# Fitting a minibinder to a polyhydroxyalkanoic acid synthase

The target was a polyhydroxyalkanoic acid synthase from unclassified Xanthomonadales, or possibly one domain of it. The site was a largely hydrophobic helical surface, bordered by strand and loop residues.

Target sequence: MATWTVSRSSNRPGGFWHDRRVRSQTGTTMSQISIIRKHDKSMKAAKSAVNKVAAAIAKKFSVEHQWEDNILHFSRSGVDGHIALSQGQVEVHVKLGFLLMFIREPVATEIERVLDKEFG

The starting minibinder, 89 residues long: HPLTASERLFRAIVRFARISGAKLRAARRLAKISPRAGRRAFDRLVREMERTLDRVRRFMEAHPELTPEDHKLYRDALDAAEIPYILFN

Structure prediction before any mutation:
């Protein structure tokens, strides 16, 4: 903990996938997480629940996030994702940079836990 | 023939990510059985990650021919290394 101070000051969107050299030379080498849950909330209540999920993800993973219609986008270096909200369903989709592919399952499990707390 | 400094850096960082990821998963599994044993395994992993990243930093300081892309790869590794702390704690 004491030796890692550099990455705590900022969270930059799309670091791994926006590098022209990586994108043009290697193609898309990413791990993906997809989690889908049904819900019986009103859209107002569902948006409130998604805001709580987003706040928890942002606090824990230091991601930036913003709504665009019924889709909440979030990102940091090595993590790019969104929460798509519709009547009766919420979907979480995350793309992980290649250095995080070795911990995809732990990341997915934690996101699933946070999501299920509000939608489960 | 010998690897370039850039190739050595890339291999070291990939190995770092692979080994650290495996040990994180093992520590998390152990914590489900014994929280104290899992914590000890994670603390050991943290020290190993710190030593490895420090060794890579020193390698980079010794190799001025490394490119801006090489330095970005190291910064990306530092950012990625934050995730195990997040996931375990």
């Amino acid at each position: 903990m004491a030796t890692w101070t550099v990455s705590r000051s900022s969270n930059r969107p799309g670091g791994f996938w926006h590098d022209r050299r990586v994108r043009s030379q290697t193609g898309t080498t990413m791990s993906q997480i997809s989690i889908i849950r049904k819900h019986d909330k009103s859209m107002k209540a569902a948006k409130s629940a998604v805001n709580k999920v987003a706040a928890a993800i942002a606090k824990k993973f230091s991601v930036e996030h913003q709504w665009e219609d019924n889709i909440l986008h979030f990102s940091r270096s090595g993590v790019d994702g969104h929460i798509a909200l519709s009547q009766g369903q919420v979907e979480v989709h995350v793309k992980l940079g290649f250095l995080l592919m070795f911990i995809r399952e732990p990341v997915a499990t934690e996101i699933e836990r946070v999501l299920d707390k509000e939608f489960g | 023939h010998p690897l370039t400094a850039s190739e050595r850096l890339f291999r070291a960082i990939v190995r770092f990510a692979r080994i650290s990821g495996a040990k994180l998963r093992a520590a998390r599994r152990l914590a489900k059985i014994s929280p104290r044993a899992g914590r000890r395994a994670f603390d050991r992993l943290v020290r190993e990650m710190e030593r490895t990243l420090d060794r890579v930093r020193r390698f980079m300081e010794a190799h001025p021919e490394l490119t801006p892309e090489d330095h970005k790869l190291y910064r990306d590794a530092l950012d990625a290394a934050e995730i195990p702390y997040i996931l375990f704690n």

The binder's first helix lay along target F98, L99, F102, I103 and P106, while its third helix reached target residues including F61, R76, S77 and L100. All structures and outcomes here were computed, so experiments might show something different. Each trial made one swap in the baseline, the best design up to that point.

## The hydrophobic patch around target L99

The first trial swapped A to F at position 80, in the third helix, where alanine had rested against target L100. Predicted recognition of the target improved greatly, and this variant became the baseline. The ring reached target L99, L100 and I103. As the pose shifted, binder V14 met target F102, and binder D79 lost a backbone hydrogen bond to target R76. The ring probably buried nonpolar surface that a methyl group could not cover.

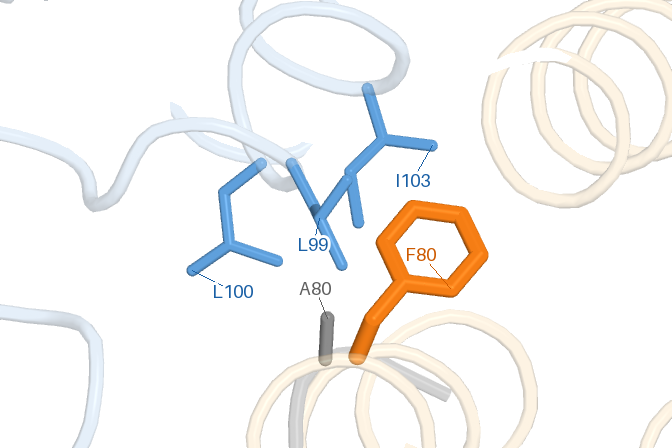
A to F at position 80, with the old side chain gray, the new one orange, and target L99, L100 and I103 blue. Only one of the repeated predictions is pictured each time, with dashes for its possible hydrogen bonds; the text follows the consensus of the predictions, so the two can differ.

Next came I to Y at position 13, a first-helix residue that lay against target L99. The swap was predicted to make a looser binder than the baseline and was dropped. Tyrosine still touched L99, but the pose moved. Its larger, polar-tipped ring may have fitted that leucine less comfortably.

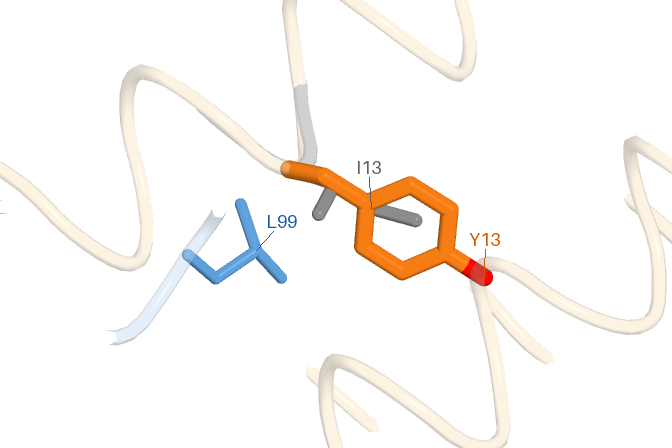
I to Y at position 13, beside target L99.

Further along that helix, R to M at position 25 replaced an arginine that touched target P106 and hydrogen-bonded to the backbone of target F102. Computed affinity was essentially unchanged, so arginine stayed. Methionine kept the proline contact without the hydrogen bond, suggesting that the bond contributed little net benefit.

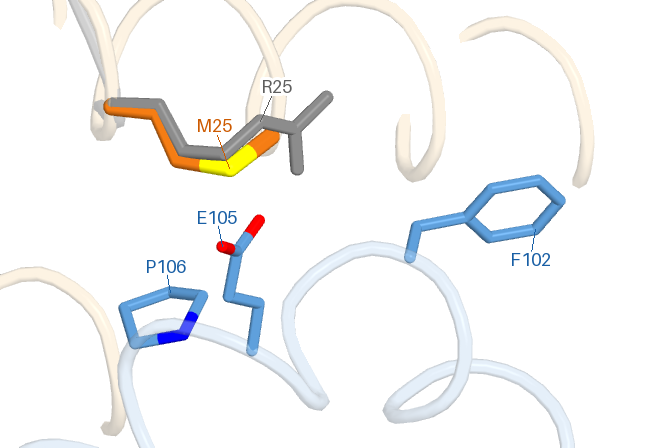
R to M at position 25, with target F102, E105 and P106.

The swap of V to F at position 14 enlarged a first-helix side chain lying against target F98 and F102. In the model, the variant performed on par with the baseline and was not kept. The ring retained those neighbours and added target M101, so a wider reach was apparently not enough.

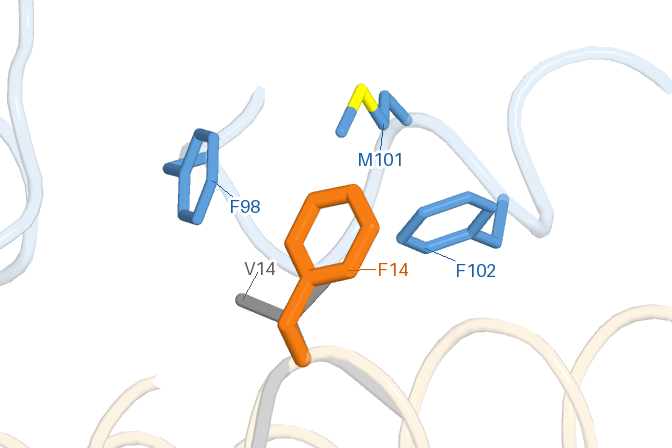
V to F at position 14, with target F98, M101 and F102.

## The third helix against target L100 and I103

F to M at position 80 exchanged the ring covering target L99, L100 and I103 for a flexible chain. Predicted recognition was far poorer than in the baseline, and phenylalanine stayed. Methionine held L99 and L100 but missed I103, and binder V14 came away from target F102. Together with the alanine result, this suggested that the position needed the ring's breadth and rigidity as well as its hydrophobicity.

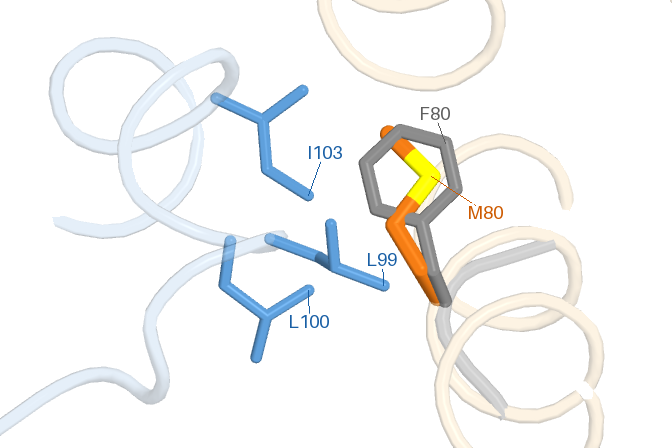
F to M at position 80, with target L99, L100 and I103.

One turn along, I to A at position 83 shortened a side chain that sat on target L100 and I103. The model indicated a looser binder, and the swap was discarded. Alanine only grazed I103. Binder L87 settled against that same residue, but this apparently did not make up for the lost packing.

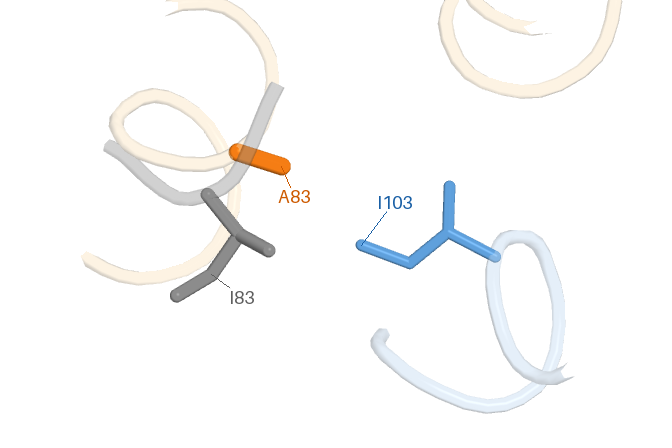
I to A at position 83, beside target I103.

## The first helix and the supporting scaffold

R to E at position 11 reversed a first-helix charge that had no stable partner on the target. Predicted affinity came out about the same, and the baseline stood. Glutamate found no partner either, which probably explained the indifference to charge.

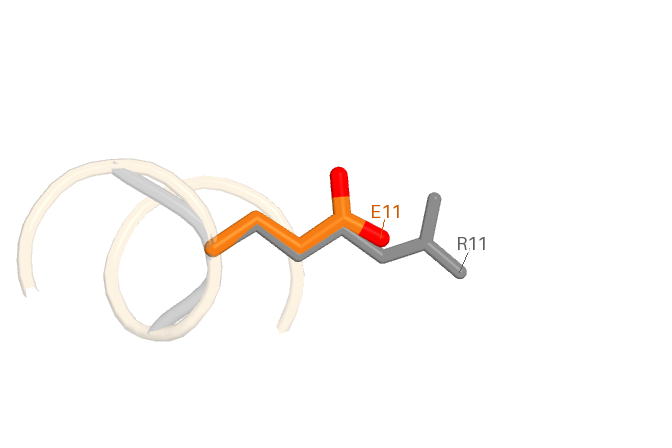
R to E at position 11, with no target residue close enough to draw.

L to V at position 24 trimmed a first-helix contact with target I103. The variant was predicted to perform much like the baseline and was set aside. Valine still reached I103, and in the shifted pose binder P84 touched it too, while binder D76 met target W17. The smaller hydrophobic side chain seemed sufficient.

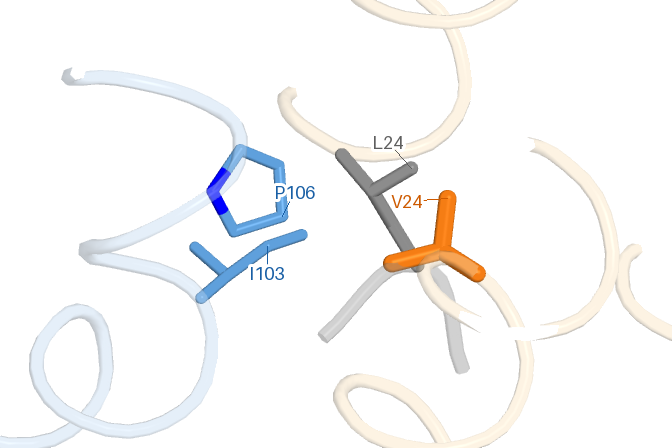
L to V at position 24, with target I103 and P106.

In the second helix, F to M at position 59 altered a residue with no lasting target contact. Modelled recognition matched the baseline, which was retained. Methionine also stayed out of the interface, presumably why losing a ring mattered so much less here than at position 80.

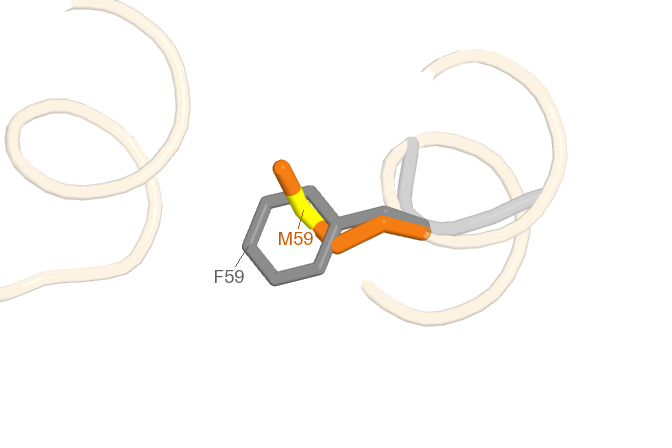
F to M at position 59, with no target residue nearby.

H to N at position 63 changed a loop residue that likewise lay off the interface. The binder was predicted to be neither tighter nor looser, so histidine remained. Asparagine did not engage the target either.

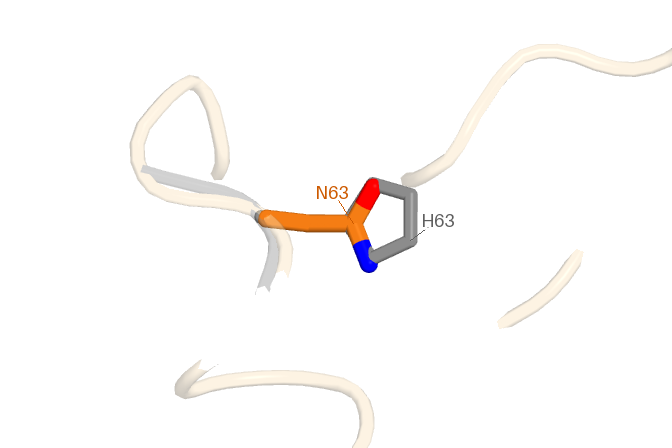
H to N at position 63, with no target residue in view.

## The third helix and the edge near target R76

I to F at position 83 put a ring where isoleucine had touched target L100 and I103. Predicted affinity turned out higher, and F83 joined F80 in the baseline. The ring kept those contacts and extended to target F61, R76 and V79. With the accompanying shift, binder R28 formed a salt bridge to target E110, and binder L87 met target I103. The progression from alanine through isoleucine to phenylalanine suggested a roomy hydrophobic recess that rewarded filling.

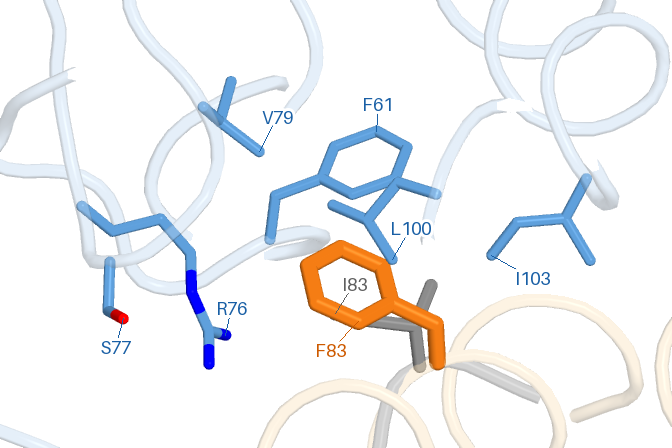
I to F at position 83, among target F61, R76, S77, V79, L100 and I103.

L to N at position 78 introduced an amide where leucine had made no consistent target contact. The variant's computed performance was level with the baseline, and leucine was kept. Asparagine made no such contact either, so this side of the third helix probably mattered little to recognition.

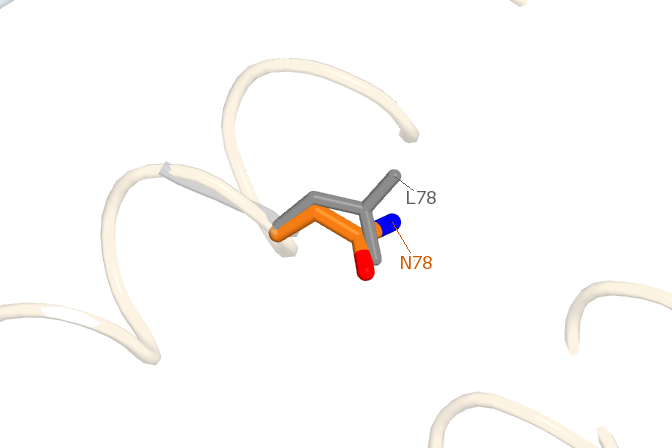
L to N at position 78, with no target residue within drawing range.

Y to D at position 85 replaced a tyrosine that had touched target M1 in the starting design but had no steady partner in the baseline. Predicted recognition was about equal, and the swap was not carried forward. Aspartate also remained unengaged, apparently leaving its charge with little to act on.

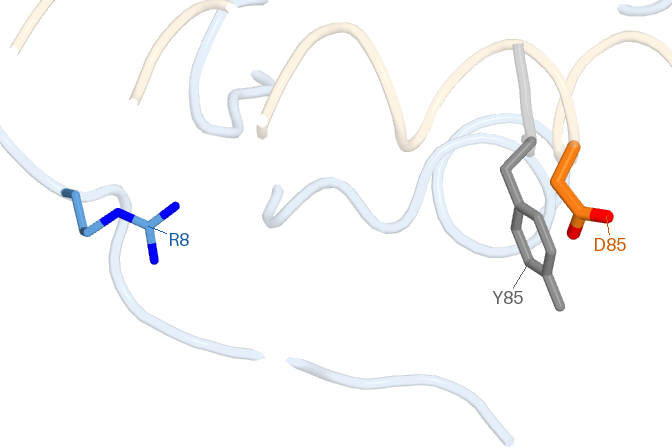
Y to D at position 85, with target R8.

D to N at position 79 neutralized a side chain that hydrogen-bonded to target S77. The swap was predicted to make a tighter binder and entered the baseline. Asparagine lay against S77 and hydrogen-bonded to its backbone and to target R76. Giving up an acid near an arginine might have seemed costly, but the aspartate had formed no salt bridge there. An amide, able both to donate and to accept hydrogen bonds, probably matched this polar edge better.

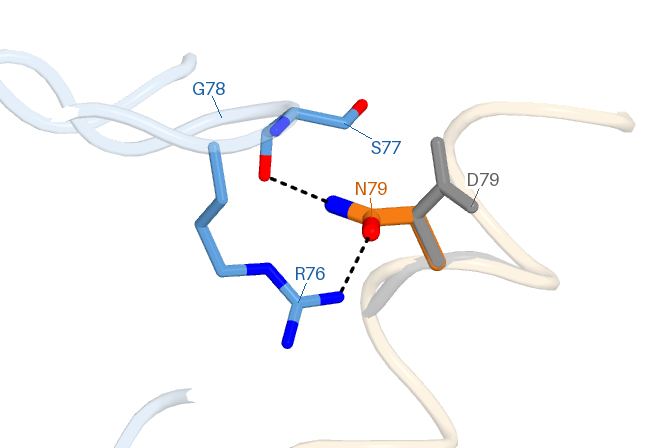
D to N at position 79, with target R76, S77 and G78.

## The start of the first helix, near target F98

F to H at position 10 put a smaller, more polar ring where phenylalanine had leaned on target F98. Computed affinity was about unchanged, and phenylalanine stayed. The pose held while histidine only brushed F98, hinting that this contact carried little weight.

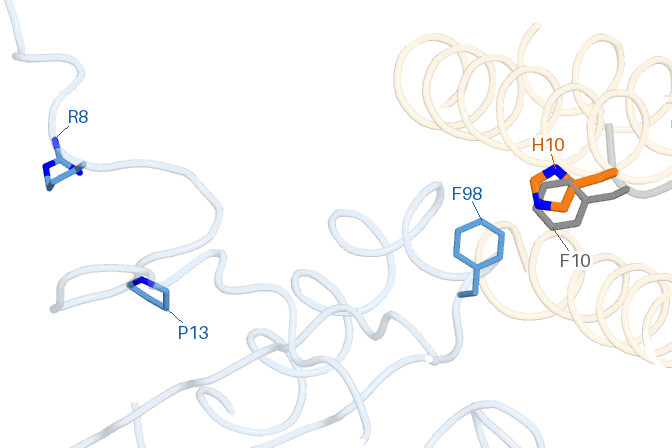
F to H at position 10, with target R8, P13 and F98.

F to E at position 10 replaced that same ring on target F98 with an acid. This variant was also predicted to perform on par with the baseline and was not adopted. The pose shifted and glutamate held no stable contact, strengthening the inference that the aromatic pairing was dispensable.

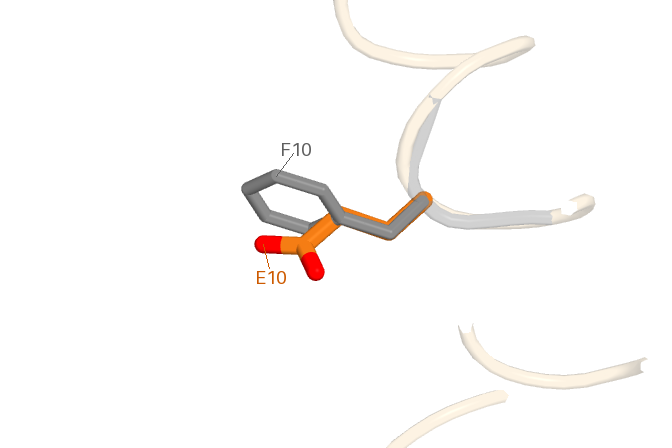
F to E at position 10, with no target residue near enough to show.

E to T at position 7 removed a charge that had no persistent partner on the target. Modelled recognition was comparable to the baseline, so glutamate remained. Threonine was similarly unengaged, as expected for a peripheral position.

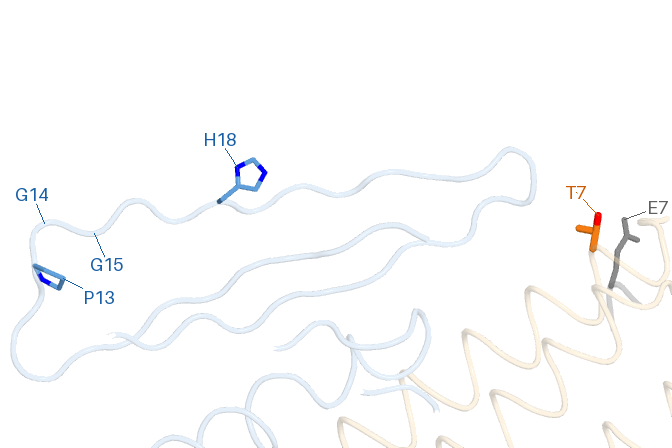
E to T at position 7, with target P13, G14, G15 and H18.

## The interface as a whole

The best design combined A to F at position 80, I to F at position 83 and D to N at position 79. It was predicted to bind far better than the start, with a confidently modelled interface.

Final sequence: HPLTASERLFRAIVRFARISGAKLRAARRLAKISPRAGRRAFDRLVREMERTLDRVRRFMEAHPELTPEDHKLYRDALNFAEFPYILFN

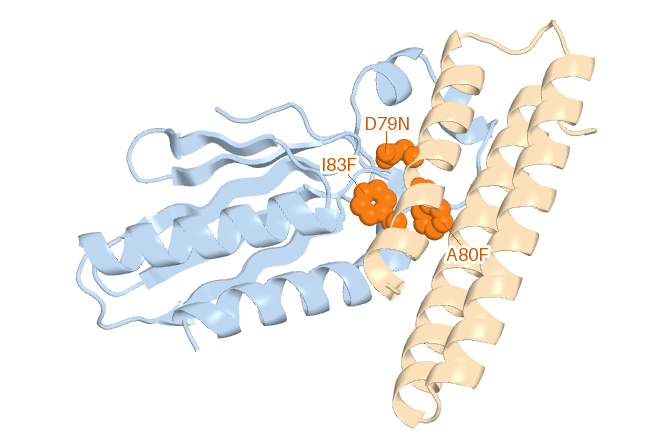
The final complex, with the target pale blue, the binder pale orange, and side chains that differ from the start as orange spheres.

The predictions favored broad aromatic side chains on the third helix: binder F80 over target L99, L100 and I103, and binder F83 reaching toward target F61 and V79. Beside them, they preferred a neutral amide at position 79 for target R76 and S77. Binder I86 and L87 extended the hydrophobic face, and binder E82 and R28 formed flanking salt bridges, though no trial varied these residues.

On the first helix, the predictions preferred isoleucine to tyrosine at position 13 and tolerated the other swaps tried. Changes away from the interface offered no computed gain. The choices to avoid, by these predictions, were tyrosine at position 13, alanine at position 83, and above all alanine or methionine in place of the ring at position 80.